The starting design is a 113-residue nanobody aimed at a bacterial universal stress protein. In the model, its CDR2 lies against the target's L59 and M63, on a helix, and I88 to E90, on a strand. CDR1 reaches the loop around the target's D48, while CDR3 and part of the framework face the acidic helix carrying D99, D103 and E104.

Every structure and outcome here is computed, with no assay behind it. Residues are numbered sequentially along each chain, not by an antibody scheme, and each mutant is compared with the working design, the best one so far.

Target: MLKKEIKHILAPVDESSRSHRVVERAIEMAETFQAKLILLHVRQKVPDILGEPYYQKVLNQYMEKAEMITAPLKKLIEESGVAHEVLILEGDPAEAIIDAAGDEKCDLIVMGTRGLTNFQGMALGSVSHKVIHVMDLMILLVP

Starting design: DVQLQASGGGSVQAGGSLRLSCVASQNLSRNYDLGWYRQVPGSQRERVALILSGYPQYAGSVEGRFTISRDNAKNSIYLQMNNLKPEDSAVYYCRAHGGGRYWGQGTQVTVSS

The predicted pose of the binder on its target:
Amino acid sequence: MLKKEIKHILAPVDESSRSHRVVERAIEMAETFQAKLILLHVRQKVPDILGEPYYQKVLNQYMEKAEMITAPLKKLIEESGVAHEVLILEGDPAEAIIDAAGDEKCDLIVMGTRGLTNFQGMALGSVSHKVIHVMDLMILLVP
Amino acid sequence: DVQLQASGGGSVQAGGSLRLSCVASQNLSRNYDLGWYRQVPGSQRERVALILSGYPQYAGSVEGRFTISRDNAKNSIYLQMNNLKPEDSAVYYCRAHGGGRYWGQGTQVTVSS
Repeated sequence: MLKKEIKHILAPVDESSRSHRVVERAIEMAETFQAKLILLHVRQKVPDILGEPYYQKVLNQYMEKAEMITAPLKKLIEESGVAHEVLILEGDPAEAIIDAAGDEKCDLIVMGTRGLTNFQGMALGSVSHKVIHVMDLMILLVP
Repeated sequence: DVQLQASGGGSVQAGGSLRLSCVASQNLSRNYDLGWYRQVPGSQRERVALILSGYPQYAGSVEGRFTISRDNAKNSIYLQMNNLKPEDSAVYYCRAHGGGRYWGQGTQVTVSS
């Protein structure tokens, strides 16, 4: 028996094609441990120098994209019956993942080895590398 | 670190309303993610609501009953809590993502049957 039970699982996702696979693995883990799954997407910040109404227009576009990315993935989780929530944060992906894992008291992160901004031949993306370096919790990497 | 002070808690009968306030020690960029969390003694702290640049997100258990709002001129966020249930009883904390790890003391909400 593990010394620490797995109760909260964080699944960070982006627009990349591998996010579906990340969520499938996260669902499997949540089912195995009877854990709550937190689907996380980190969007870009709107530049502070934009004035209204352009700030609000850009913000609406960014939120629409975040919803387009997360909605089909949320539907997969809903169909599985796993307890879950969707969380959208903004800023640097690695920092946001680290903060969310702490704030949501996550026991496991299920994440891709690479993201949208990483090239195909890279063994680990910059976000995954930073998260692994900083966090002292269990991480499941999905190729 | 941004320091945040939560207030406005109290005791109320089920079905009642409360409005929580959280005031920041510094001017907050409208890009800070601000939120409310709650904790029942002996349980893990849980997210109640976040507001990202004016976009609210709610935990499923409070959606439709709670409303988060932000007043940048007052460096404040608010949580309007309607149709309160005994399950909502907890210490409520506010937090700024990217503003450090400071949680402050929180404010107690007690909902009686």

## N31E and L50Y

The binder's N31, in CDR1, hydrogen-bonds to the target's D48, Y55 and V46 backbone. Its L50, in CDR2, only grazes the target's L87 and L89. With N31E and L50Y, should we expect improvement?

Prediction: No, expect a decline. The model cannot place the mutant reliably. Glutamate may repel D48, or tyrosine may crowd the strand; the two effects can't be separated.

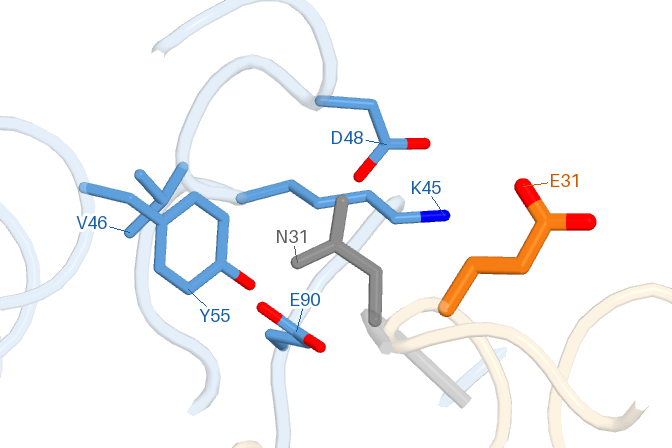
N31E near the target's K45, V46, D48, Y55 and E90, with the old side chain gray, the new one orange and target residues blue. Here and below, any dashes link polar atoms that lie close in one sampled model; the discussion ignores those that don't recur across predictions.

## Q57H

Q57, in the binder's CDR2, hydrogen-bonds to the backbone of the target's I88. What does Q57H do to affinity?

Prediction: It is expected to lower it. The mutant's placement is uncertain, but a rigid ring may miss a backbone that flexible glutamine can reach.

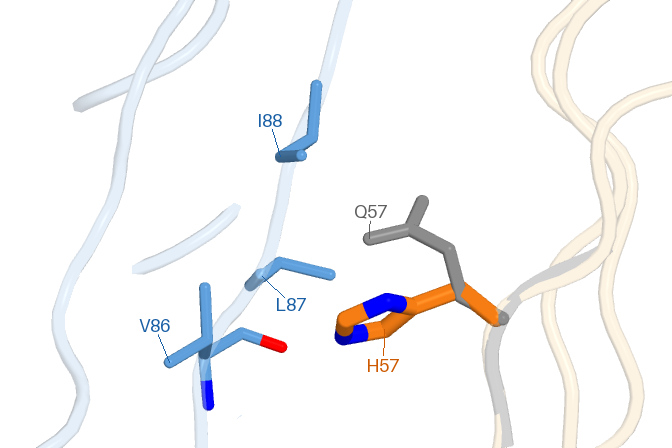
Q57H laid onto the earlier design's pose, beside the target's V86, L87 and I88.

## Y55H

The binder's Y55, in CDR2, rests against the target's L59 and M63 and hydrogen-bonds to N60. Does Y55H improve binding, or is it a liability?

Prediction: It's a liability in the model, which finds no trustworthy arrangement. Histidine is more polar and probably covers these greasy side chains less well.

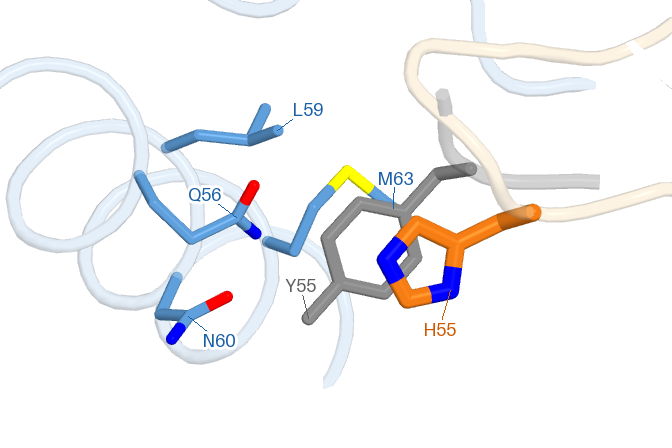
Y55H with the target's Q56, L59, N60 and M63.

## Q57I

Q57I puts a branched hydrocarbon where the binder's glutamine bonds to the target's I88 backbone. How does that affect the bound state?

Prediction: The modelled bound state is destabilised, and its geometry is uncertain. Isoleucine's side chain cannot hydrogen-bond, so this result, like histidine's, suggests that the amide matters.

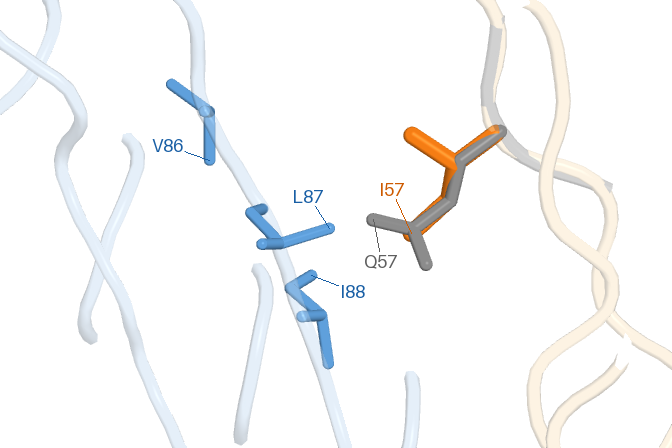
Q57I laid onto the earlier design's pose, beside the target's V86, L87 and I88.

## L50V and S53D

The binder's L50 brushes the target's L87 and L89, while S53, also in CDR2, touches the target's L59 and hydrogen-bonds to E90. Is a mutant with L50V and S53D an improvement?

Prediction: No, a step backward, with no dependable docking. Aspartate beside E90 could turn a hydrogen bond into repulsion, though the shorter valine may also contribute.

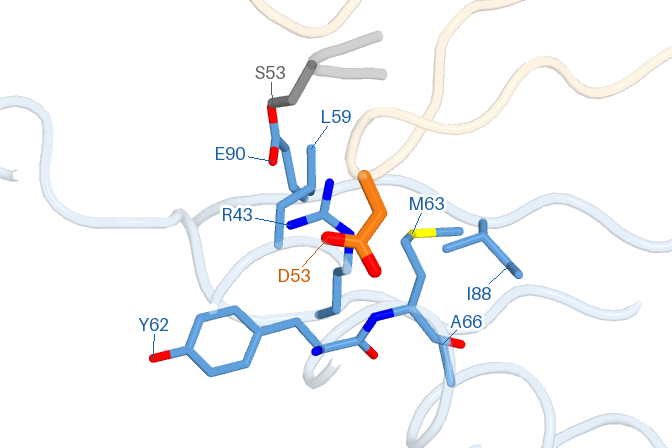
S53D laid onto the earlier design's pose, among the target's R43, L59, Y62, M63, A66, I88 and E90.

## L50M

L50M alone swaps the binder's leucine, in slight contact with the target's L87 and L89, for an unbranched side chain. Is this a stronger or weaker candidate?

Prediction: Weaker, it seems. The model is unsure where the mutant sits, and leucine's faint contacts don't explain why.

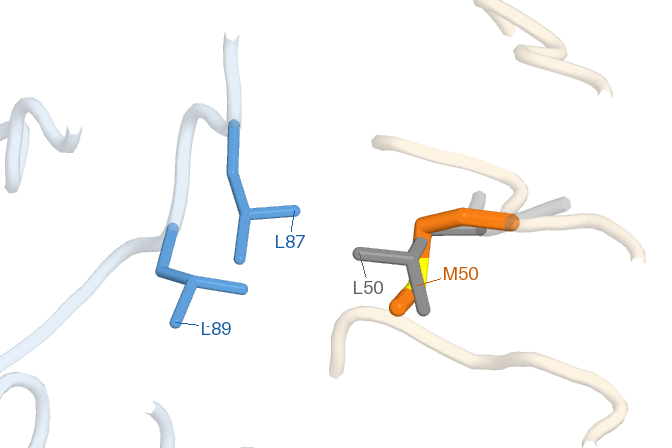
L50M beside the target's L87 and L89.

## D33F and Q57I

The binder's D33, in CDR1, hydrogen-bonds to the backbone of the target's E90 but lies against that residue's like charge. Q57 bonds to the target's I88 backbone. Should D33F with Q57I improve the binder?

Prediction: No, expect a decline, again without a credible placement. Q57I already fares worse alone, so we learn little about phenylalanine.

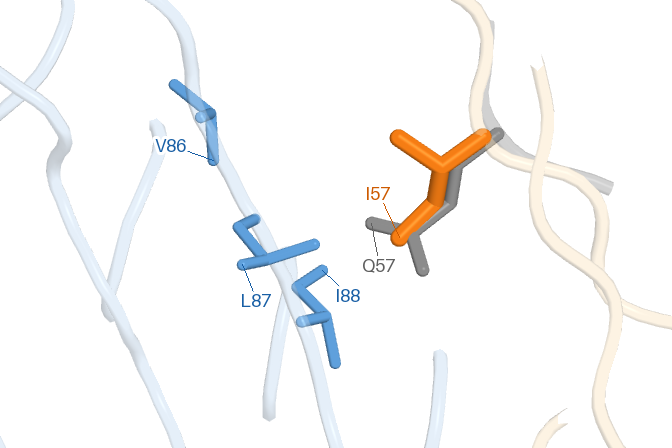
Q57I laid onto the earlier design's pose, near the target's V86, L87 and I88.

## Y55R

Y55R puts a long, charged side chain where the binder's tyrosine meets the target's L59, N60 and M63. What happens to affinity?

Prediction: Computed affinity falls, and the binding geometry is unresolved. As with histidine, a more polar residue probably suits this hydrophobic patch poorly.

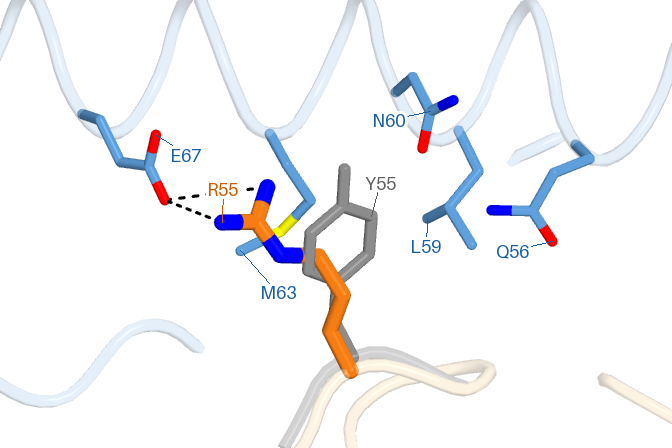
Y55R with the target's Q56, L59, N60, M63 and E67.

## H97R

H97, in the binder's CDR3, leans on the target's D103 and hydrogen-bonds to it. Is H97R a help or a liability?

Prediction: It greatly improves predicted binding and becomes the working design. Arginine forms a salt bridge with the target's D99, contacts A96 and hydrogen-bonds to the E90 backbone. Its reach and positive charge likely suit this acidic surface. Elsewhere, the binder's Y37 gains a hydrogen bond to the target's E104, and D33 loses its E90 contacts, including the repulsive one.

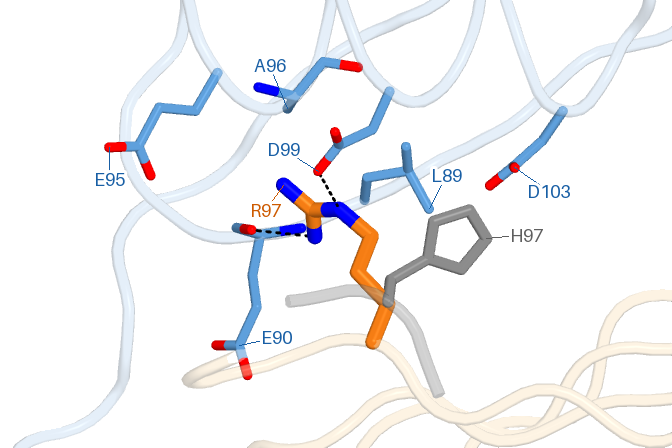
H97R with the target's L89, E90, E95, A96, D99 and D103.

## R95F

The binder's R95, also in CDR3, forms a salt bridge with the target's D103. What is the impact of R95F on the bound state?

Prediction: It is destabilised in the model. Phenylalanine still touches D103 but cannot pair with its charge, the likely cost. The binder's D33 also returns close to the target's E90.

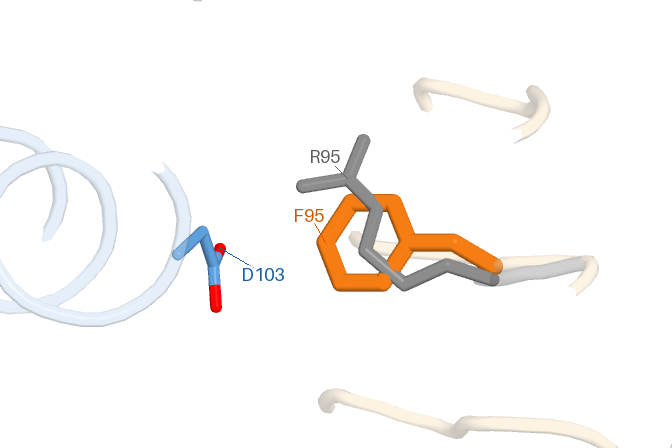
R95F beside the target's D103.

## L52I and Y55V

In the working design, the binder's L52, in CDR2, contacts the target's R43, L89 and E90. The binder's Y55 now touches the target's M63 and hydrogen-bonds to E67. Do L52I and Y55V together make an improvement?

Prediction: Yes, and both are carried forward. Isoleucine keeps the L89 and E90 contacts, and valine keeps M63. The binder's S53 regains its hydrogen bond to the target's E90, although D33 approaches that same acid and some contacts go, including the binder's R30 salt bridge to the target's E52. Compact hydrophobic residues may let CDR2 settle better, but neither edit can be credited alone.

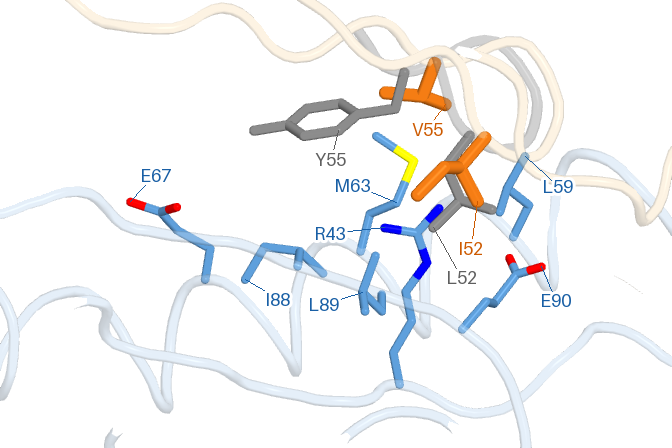
L52I and Y55V with the target's R43, L59, M63, E67, I88, L89 and E90.

## R97L

The binder's R97 pairs with the target's D99 and hydrogen-bonds to the E90 backbone. Would R97L give a stronger or weaker candidate?

Prediction: Much weaker, it seems. Leucine only skims the target's L89 and D103, and the binder's Y37 loses its bond to the target's E104. This supports the idea that position 97 needs reach and positive charge.

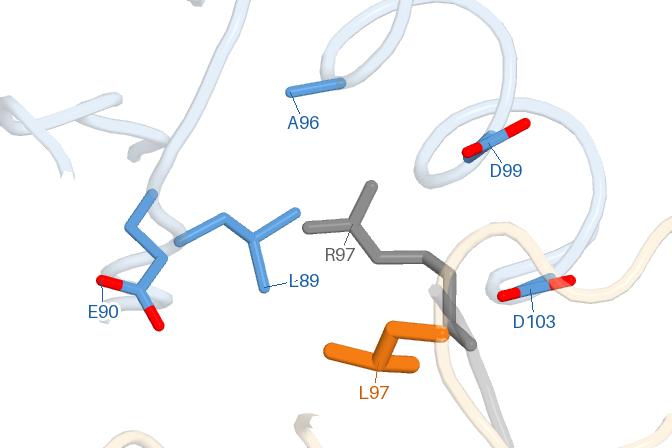
R97L with the target's L89, E90, A96, D99 and D103.

## D33N and L50W

The binder's D33 sits near the like charge of the target's E90, and L50 still lightly touches the target's L87 and L89. Should we expect improvement from D33N with L50W?

Prediction: No, expect a steep decline, with no reliable placement. Asparagine should ease the repulsion, which makes bulky tryptophan a suspect, but neither edit is isolated.

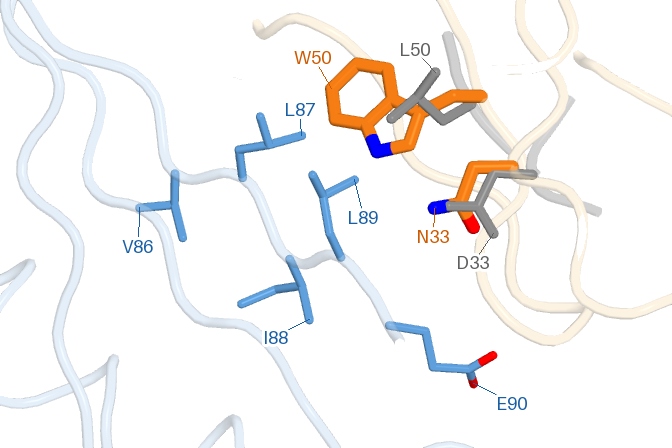
D33N and L50W laid onto the earlier design's pose, along the target's V86, L87, I88, L89 and E90.

## D33Q

D33Q replaces the binder's acid near the target's E90 with a longer, neutral amide. What does it do to affinity?

Prediction: It raises modelled affinity, and the working design takes it on. Glutamine hydrogen-bonds to the E90 backbone, probably trading repulsion for attraction. The binder's R47 regains a salt bridge with the target's E85, R97 switches its own from D99 to D103, and R30 loses contacts.

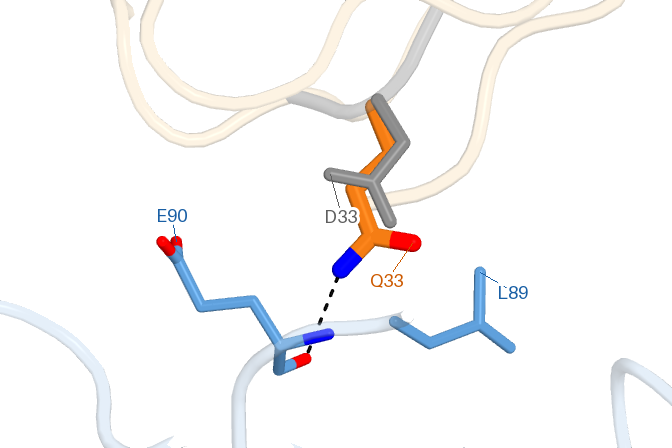
D33Q beside the target's L89 and E90.

## I52F

The binder's I52 nestles against the target's L89 and E90, with a backbone hydrogen bond to R43. Does I52F improve binding, or is it a liability?

Prediction: It's a major liability in the model. The ring touches the target's R43, I88, L89 and E90, but the binder loses the S53 bond to E90 and the R97 salt bridge to D103. The added bulk may push better interactions out of position.

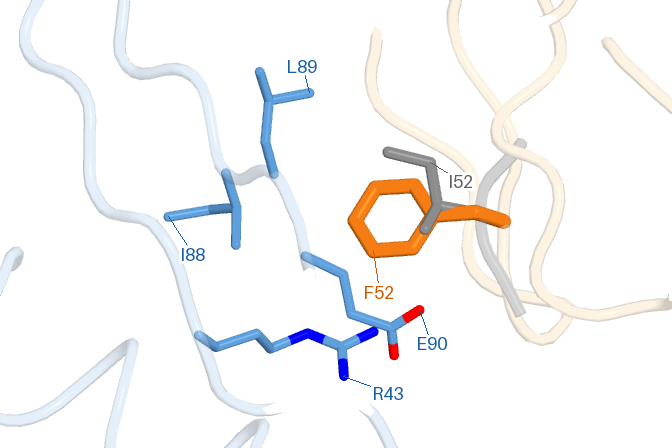
I52F with the target's R43, I88, L89 and E90.

## What this target wants

The best design overall carries D33Q, L52I, Y55V and H97R. It is predicted to be far better than the start, with a confidently modelled interface.

Final design: DVQLQASGGGSVQAGGSLRLSCVASQNLSRNYQLGWYRQVPGSQRERVALIISGVPQYAGSVEGRFTISRDNAKNSIYLQMNNLKPEDSAVYYCRARGGGRYWGQGTQVTVSS

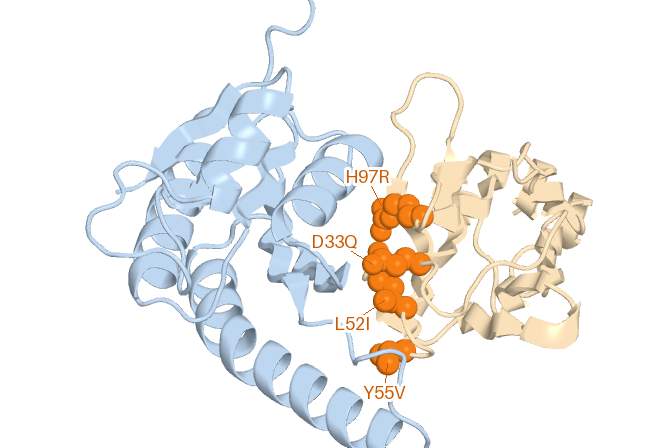
The whole final complex, with the target pale blue, the binder pale orange and the changed side chains as orange spheres.

The predictions favor positive charge facing the target's acidic helix. The binder's R95 and R97 pair with D103, and a hydrophobic replacement at either position fares worse. Its R101 pairs with the target's D99 and R47 with E85 and E104, though neither was varied.

Along the target's strand, they favor neutral hydrogen-bonding side chains: the binder's Q33 for the E90 backbone, S53 for E90 and Q57 for the I88 backbone. Its N31 makes similar bonds to the target's K45 and D48. Compact hydrophobic residues do well as a pair, with the binder's I52 against the target's L89 and V55 against L59 and M63.

The predictions argue against acids near the target's E90 and, on the binder, against phenylalanine at 52 and histidine or arginine at 55. They also favor keeping the binder's L50, since every mutant that changes it fares worse, although only methionine was tried alone.